Designing a minibinder against the Enterocin A immunity protein

The chosen site on the bacterial Enterocin A immunity protein posed a familiar chemical problem. Its largely helical surface mixed greasy side chains with charged and polar ones, so a binder had to shield the former from water without stranding the latter. All structures and binding outcomes here were computed, and none came from an experiment.

Target sequence: MKWFAGGSERSVKALELIQNLQNSIEGKSEQKEISQLFQRYQSELESNASSVPFILSRMNVELFEVLTKHKINLSSEQLELLKELQKLSQIRYGY

Starting binder, 87 residues: SNASKILILLIELIFSGMPEEDREEFRKFVKEAEKKGTEDPESLVKGLKRFFKRMAKRVKKAPDDDDKEFIKIVQRFIKILEKLIKN

Predicted starting complex, target first:
Amino acid sequence: MKWFAGGSERSVKALELIQNLQNSIEGKSEQKEISQLFQRYQSELESNASSVPFILSRMNVELFEVLTKHKINLSSEQLELLKELQKLSQIRYGY
Amino acid sequence: SNASKILILLIELIFSGMPEEDREEFRKFVKEAEKKGTEDPESLVKGLKRFFKRMAKRVKKAPDDDDKEFIKIVQRFIKILEKLIKN
Repeated sequence: MKWFAGGSERSVKALELIQNLQNSIEGKSEQKEISQLFQRYQSELESNASSVPFILSRMNVELFEVLTKHKINLSSEQLELLKELQKLSQIRYGY
Repeated sequence: SNASKILILLIELIFSGMPEEDREEFRKFVKEAEKKGTEDPESLVKGLKRFFKRMAKRVKKAPDDDDKEFIKIVQRFIKILEKLIKN
């Protein structure tokens, strides 16, 4: 069961990590673009429209662009959440 | 160096689809990029383009939908990096 439910479980874990990232981005006006970005990719993950590694890869590239454009620094907690998201994306190589 | 950490994570994520025969060379490249940080961004982009060309060459005949989406993701990433360096 858990060997073949990996896609569903990966989507649920990815949504959890993204929600934690969004919750850590409190109330700052310059972070509105980041919140909208997360909402778009959460919706894409919920729809199961494409594979989780590709959804997350697209999200992470767009996030990098936004962070560098606005010179936003992430906390160490936020960086750890991104590392966990990266692990979900790298599972593609394990298959 | 916050930006450097995020960049290294992205590079590892995006190029994680690299074939086994290129992985050792890629790891060495990433390790050197980590040591230098963002001190030589043109060299970083040139190296990433080299690895991208190798990956694209392997998928040029009859690529599946996953291969096509992956190539688009890498192309967008390199384009963003080029824009940031020139500005």

The starting binder met the target with its first and fourth helices. The first reached target Asn60, Leu74, Leu79 and Gln86, while the fourth ran from target Phe54 past Val61 and Phe64 to Thr68. Each candidate added three binder mutations to the template, meaning the best design so far, so an outcome always belonged to the whole set.

The first candidate, Lys5 to Glu, Met18 to Tyr and Leu81 to Met, was a predicted regression from the template. Binder positions 5 and 18 hardly met the target before or after, and Met81 lay against target Phe64 as leucine had. The contacts offered no clear explanation.

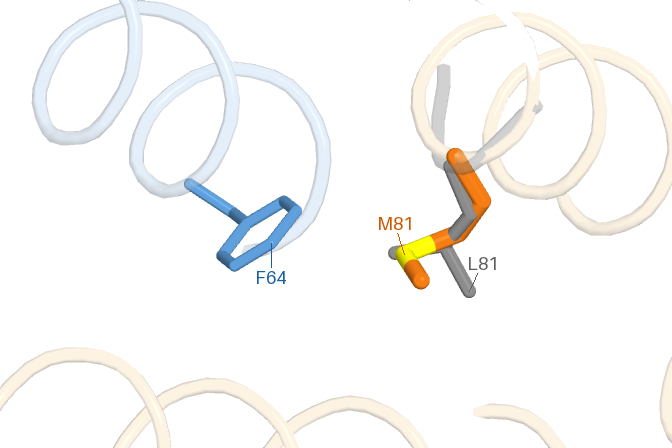
Leu81 to Met beside target Phe64, with the old side chain gray, the new one orange and target residues blue. Only one of the repeated predictions is pictured each time, with dashes for its possible hydrogen bonds; the text goes by what most predictions agree on, which may be fewer bonds.

Per the model, Leu13 to Tyr, Pro19 to Val and Leu84 to Glu probably lowered affinity. Binder Tyr13 kept target Gln86 but traded Asn60 and Ser89 for Ser57, and Val19 reached target Tyr95. Binder Leu84 had covered target Phe64 and Thr68, whereas glutamate only grazed Thr68. A charge was plausibly a poor substitute beside an aromatic ring.

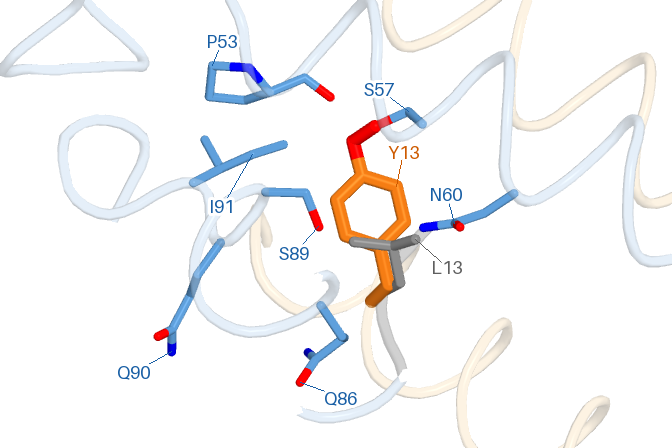
Leu13 to Tyr among target Ser57, Asn60, Gln86 and Ser89.

With Glu12 to Tyr, Leu13 to Val and Ile14 to Thr, the complex was expected to form more readily, and this became the template. Oddly, the mutated residues touched less: Tyr12 had no stable partner, Val13 kept only target Gln86, and Thr14 drew back from target Val61. Binder Leu9 and Leu10 gained Gln86, although Asn2 lost target Asn73 and Leu74. Smaller side chains may have let the helix settle differently.

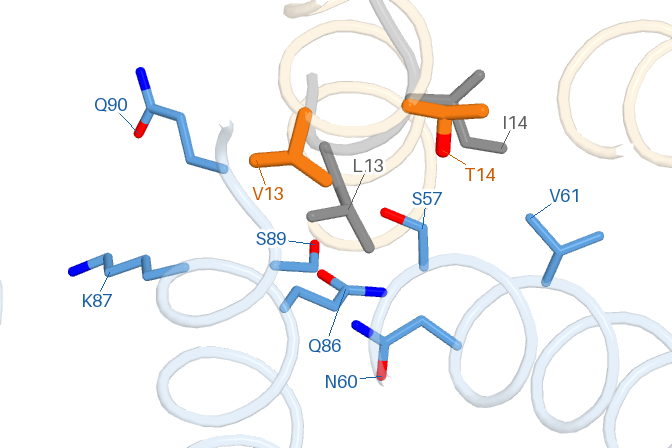
Leu13 to Val and Ile14 to Thr near target Asn60, Val61 and Gln86.

The mutant with Ile6 to Gln, Ser16 to Gly and Gly17 to Pro looked like an improvement in the prediction and took over as the template. The binder shifted on the target. Its Ile6 had rested on target Leu79, Leu82 and Lys83, whereas glutamine lay against Leu74 and Leu79 and hydrogen-bonded to the backbone of Ile72 and Leu74. Loops often leave backbone groups free for such an amide. Binder Gly16 gave up serine's hydrogen bond to target Ile91, but Pro17 settled against target Pro53, Phe54 and Ser57, where its rigid nonpolar ring probably fitted well.

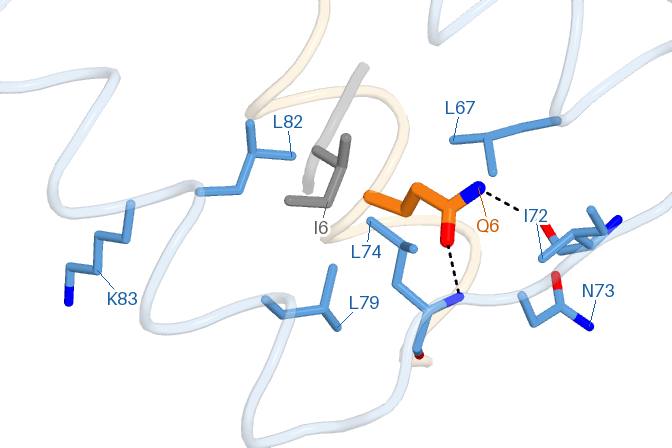
Ile6 to Gln beside target Ile72, Leu74 and Leu79.

Leu10 to Met, Phe70 to Tyr and Phe77 to Leu together gave a large predicted regression. Binder Met10 kept leucine's contacts and added others, including target Leu63, while Tyr70 stayed on target Phe54. Binder Phe77, however, had spanned target Val61 and Phe64, and leucine reached only Phe64. The lost coverage may have outweighed what methionine added.

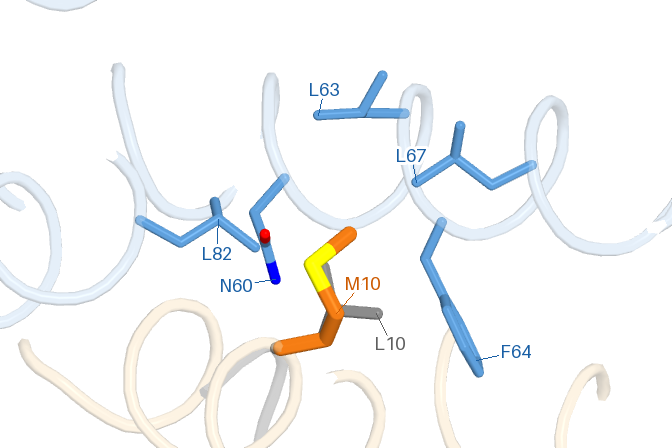
Leu10 to Met among target Asn60, Leu63, Phe64 and Leu82.

According to the model, Leu9 to Lys, Pro17 to Gly and Leu81 to Val probably cut affinity sharply. Binder Leu9 had lain on target Leu79, Leu82 and Lys83, but lysine merely brushed Leu79. Gly17 left the patch around target Phe54, Val81 scarcely reached target Phe64, and the binder shifted. Nonpolar contact had thinned in three separate places, a likely cause.

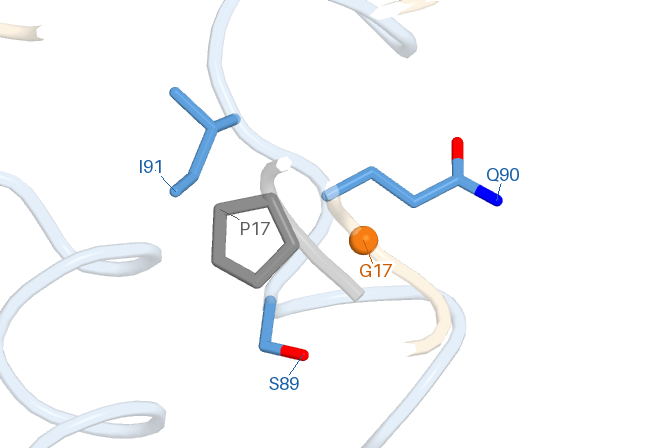
Pro17 to Gly near target Ser89, Gln90 and Ile91, with the old binder laid onto the new pose.

After Asn2 to Asp, Tyr12 to Phe and Ile80 to Thr, the complex was predicted to form about as readily, so the template stayed. Binder Asp2 loosened from target Leu79, and Phe12 kept target Gln86 but lost a backbone hydrogen bond to Gln90. Thr80, branched like isoleucine, retained target Phe64 and Glu65 and added Thr68. These positions seemed to tolerate modest changes.

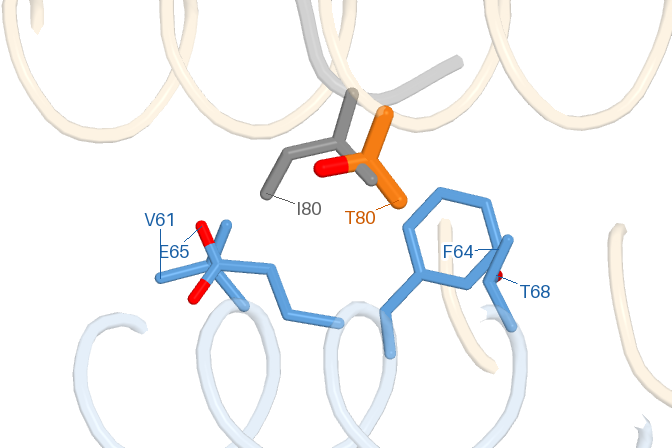
Ile80 to Thr beside target Phe64, Glu65 and Thr68.

The candidate carrying Gln6 to Glu, Asp66 to Glu and Glu69 to Trp looked like a step backward in the model. Binder Glu6 kept the hydrogen bond to target Leu74 but lost the one to Ile72, perhaps because a carboxylate cannot donate as an amide does. Glu66 remained on target Phe54, while Trp69 forfeited both that contact and the salt bridge to target Arg58.

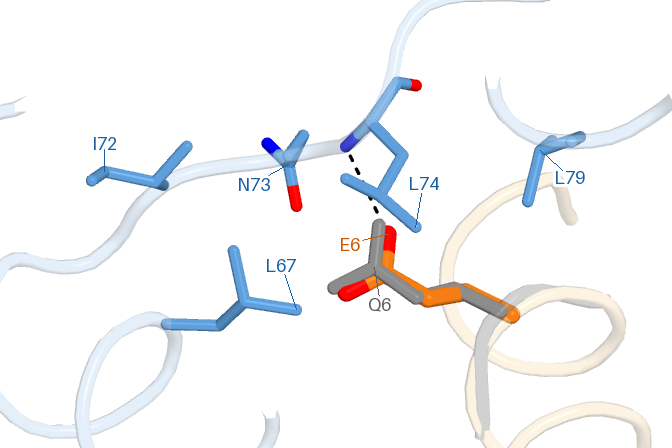
Gln6 to Glu beside target Ile72, Asn73 and Leu74.

Met18 to Pro, Arg23 to Trp and Arg76 to Lys amounted to a severe predicted regression. In the template, binder Met18 grazed target Gln90, Arg23 sat near the like-charged target Arg92, and Arg76 touched target Val61 while pairing with Glu65. The mutant could not be placed reliably, leaving no new contacts to interpret.

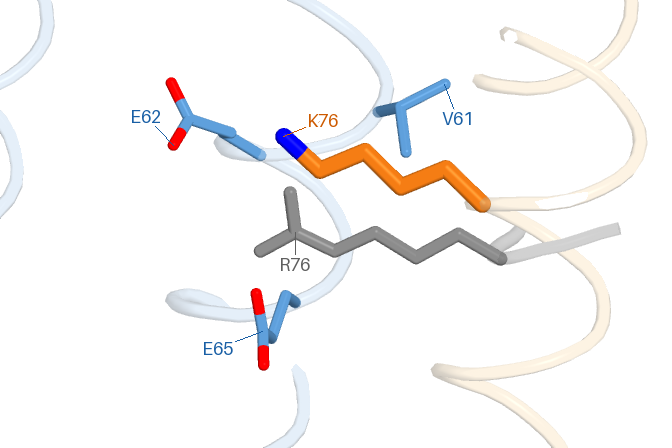
Arg76 to Lys with target Val61, Glu62 and Glu65.

By the calculation, Gln6 to Leu, Leu7 to Val and Phe77 to Leu probably weakened binding greatly. Binder Leu6 touched target Phe64 and Leu79 but could not replace glutamine's hydrogen bonds. Val7 barely reached target Phe64, and Leu77 lost it and only skimmed Val61. Shorter side chains apparently left that aromatic ring poorly covered.

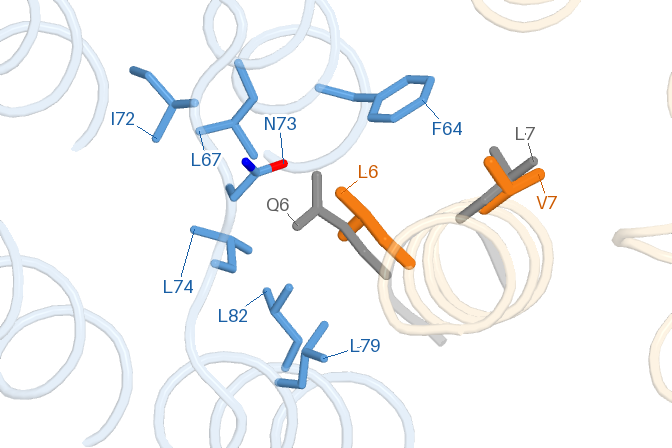
Gln6 to Leu and Leu7 to Val near target Phe64, Leu74 and Leu79.

Given Lys5 to Leu, Gln6 to Asn and Leu81 to Tyr, the complex was expected to form less readily. Binder position 5 stayed peripheral, and Tyr81 still met target Phe64. Asn6 preserved the amide but lost the hydrogen bonds to target Ile72 and Leu74. Being one carbon shorter, it probably could not reach them.

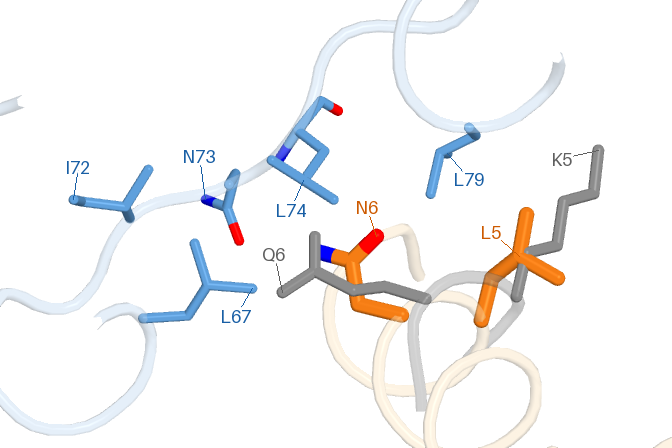
Gln6 to Asn and Lys5 to Leu near target Asn73, Leu74 and Leu79.

The mutant with Pro19 to Gln, Arg23 to Ser and Ile73 to His looked much poorer in the prediction. Binder position 19 had no lasting partner either way, and Ser23 removed the like charge near target Arg92. Binder Ile73 had fitted against target Phe54, Ser57 and Arg58, but histidine kept only Arg58, suggesting that a flat, polar ring filled this space badly.

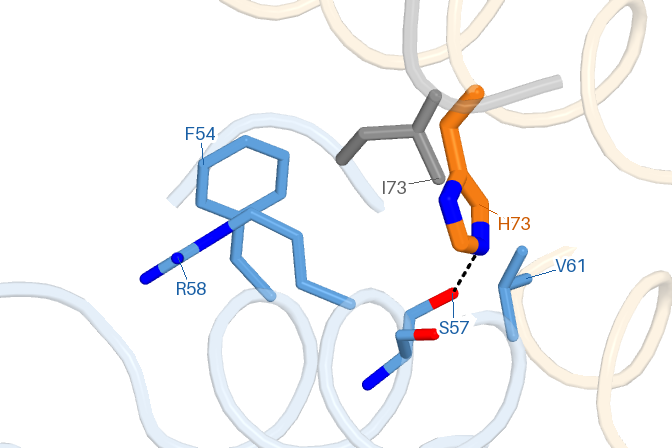
Ile73 to His among target Phe54, Ser57 and Arg58.

Phe77 to Tyr, Ile80 to Tyr and Leu81 to Met produced a large computed regression. All three kept their target partners, including Phe64, and Tyr80 added target Thr68, although binder Ile73 lost target Phe54. Crowding or a buried hydroxyl was conceivable, but the contacts did not account for so large a drop.

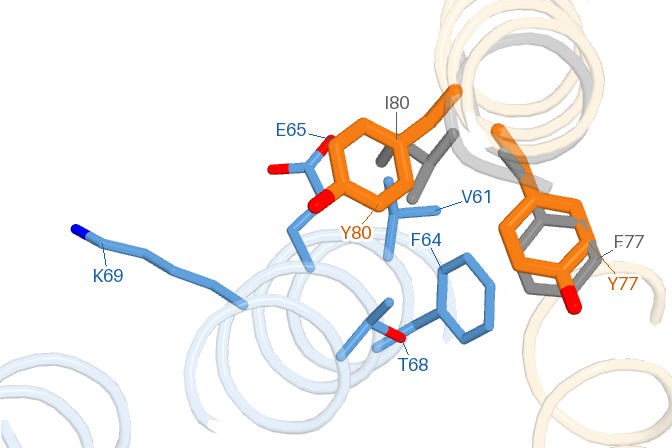
Ile80 to Tyr and Phe77 to Tyr over target Val61, Phe64, Glu65 and Thr68.

Per the model, Val13 to Tyr, Thr14 to Leu and Ile80 to Thr probably reduced affinity. Binder Tyr13 kept valine's contacts and added hydrogen bonds, including to the backbone of target Leu82 and Gln86, while Thr80 again reached target Thr68. In this template, however, binder Thr14 hydrogen-bonded to target Asn60 and, through backbone, to Ser57. Leucine lost both. Since Thr80 had been tolerated earlier, suspicion fell on positions 13 and 14.

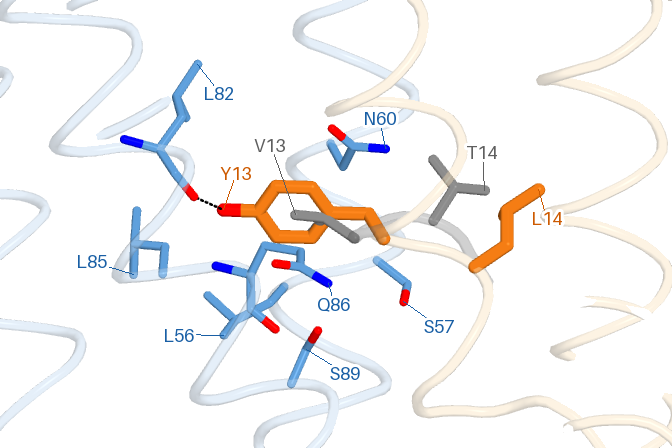
Val13 to Tyr and Thr14 to Leu among target Ser57, Asn60, Leu82 and Gln86.

With Thr14 to Gln, Pro17 to Tyr and Met18 to Asp, the complex was predicted to form far less readily. No trustworthy arrangement emerged. Binder Thr14 and Pro17 had both sat against target Ser57, so larger replacements may not have fitted, though this remained a guess.

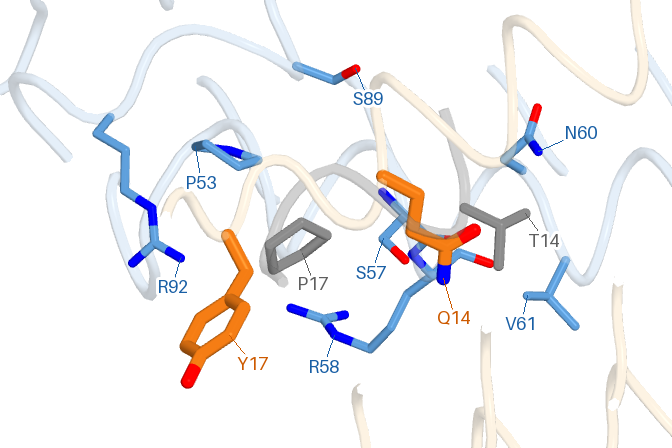
Thr14 to Gln and Pro17 to Tyr near target Pro53, Ser57 and Asn60, with the variant laid onto the template's pose.

The candidate bearing Pro17 to Arg, Ile73 to Val and Ile80 to Arg looked like a major setback in the model, which could not position it with confidence. Binder Pro17 and Ile73 had shared target Phe54 and Ser57, and Ile80 had covered target Phe64. Burying arginines against those aromatic rings could have been costly.

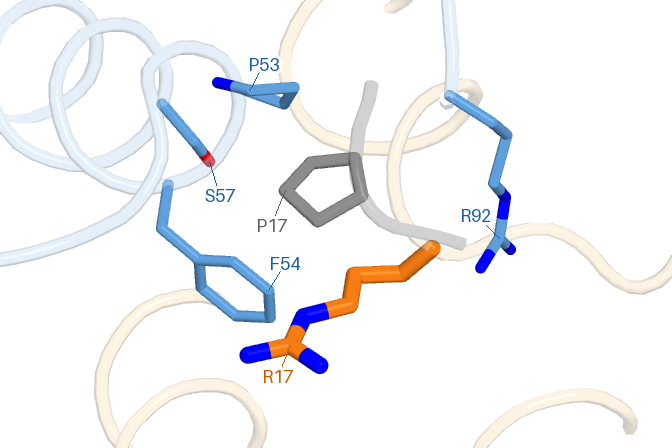
Pro17 to Arg near target Pro53, Phe54 and Ser57, with the variant laid onto the template's pose.

Thr14 to Leu, Arg23 to Tyr and Arg76 to Lys registered as a steep predicted regression. Binder Tyr23 lay against target Arg92 in place of a like charge, and Lys76 preserved arginine's contact with target Val61 and salt bridge to Glu65. Leu14 again lost threonine's hydrogen bonds, making it the likeliest contributor.

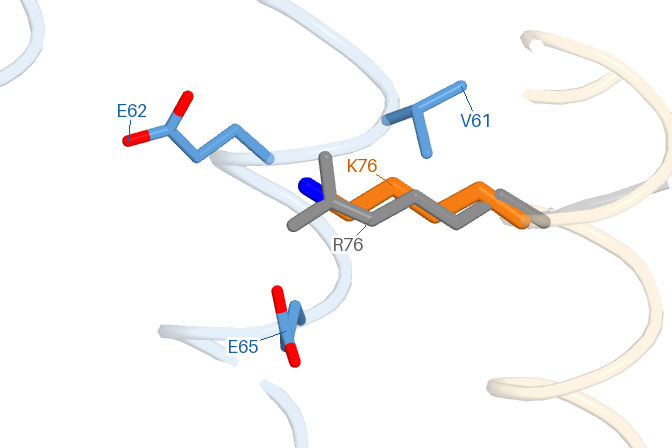
Arg76 to Lys beside target Val61, Glu62 and Glu65.

In the model, Gln6 to Tyr, Arg23 to Gln and Leu81 to Met probably lowered affinity substantially. Binder Gln23 found no stable partner, and Met81 stayed on target Phe64. Tyr6 lay against target Leu74, Leu79 and Leu82 without glutamine's hydrogen bonds, and binder Leu10 lost Leu82. Bulk apparently could not stand in for the amide.

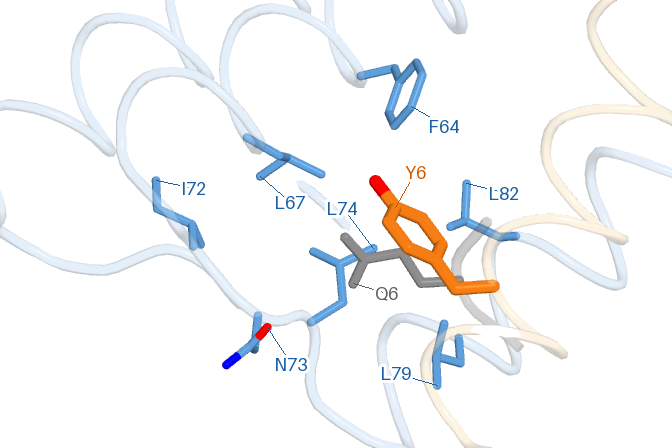
Gln6 to Tyr among target Ile72, Leu74, Leu79 and Leu82.

After Pro19 to Glu, Arg23 to Gln and Arg76 to Gln, the complex was expected to form about as readily, and the template was kept. Binder Glu19 made a new salt bridge with target Arg92, and Gln23 hydrogen-bonded to the backbone of target Gln90. Gln76 kept target Val61 but lost the bridge to Glu65, so gains and losses may have cancelled.

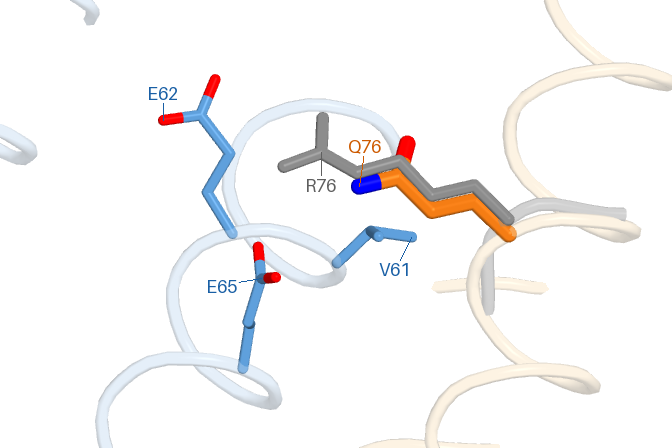
Arg76 to Gln beside target Val61, Glu62 and Glu65.

The best design overall was the fourth candidate, which carried Ile6 to Gln, Glu12 to Tyr, Leu13 to Val, Ile14 to Thr, Ser16 to Gly and Gly17 to Pro. It was predicted to bind far better than the starting design, with a confidently modelled interface.

Final binder: SNASKQLILLIYVTFGPMPEEDREEFRKFVKEAEKKGTEDPESLVKGLKRFFKRMAKRVKKAPDDDDKEFIKIVQRFIKILEKLIKN

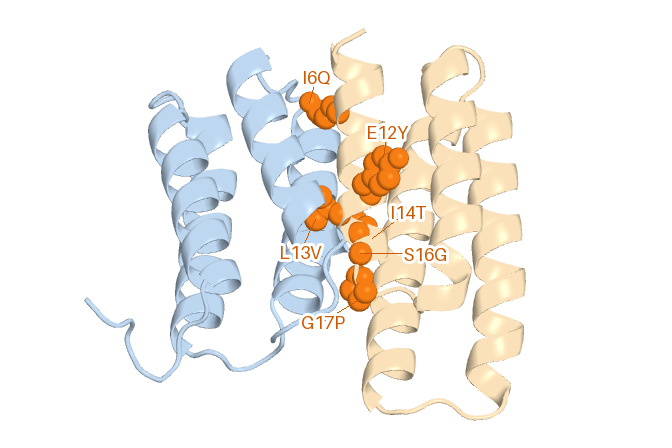
The final complex, with the target pale blue, the binder pale orange and side chains that differ from the start as orange spheres.

Although no mutation was tested alone, the predictions favored nonpolar cover for the target's greasy patches. Binder Leu7, Leu10, Phe77, Leu81 and Leu84 surrounded target Phe64, Leu9 lay on target Leu79 and Leu82, and Pro17, Phe70 and Ile73 met target Phe54. They also favored well-placed polar partners: Gln6 for the backbone of target Ile72 and Leu74, Thr14 beside a compact Val13 for target Ser57 and Asn60, and Glu69 for target Arg58. Binder positions 2, 12, 19, 23, 76 and 80 accepted some substitutions. The changes to avoid, by these predictions, were replacing Gln6, Thr14 or Pro17, putting tyrosine at position 13, shortening the side chains around target Phe64, and introducing charge where nonpolar surfaces met.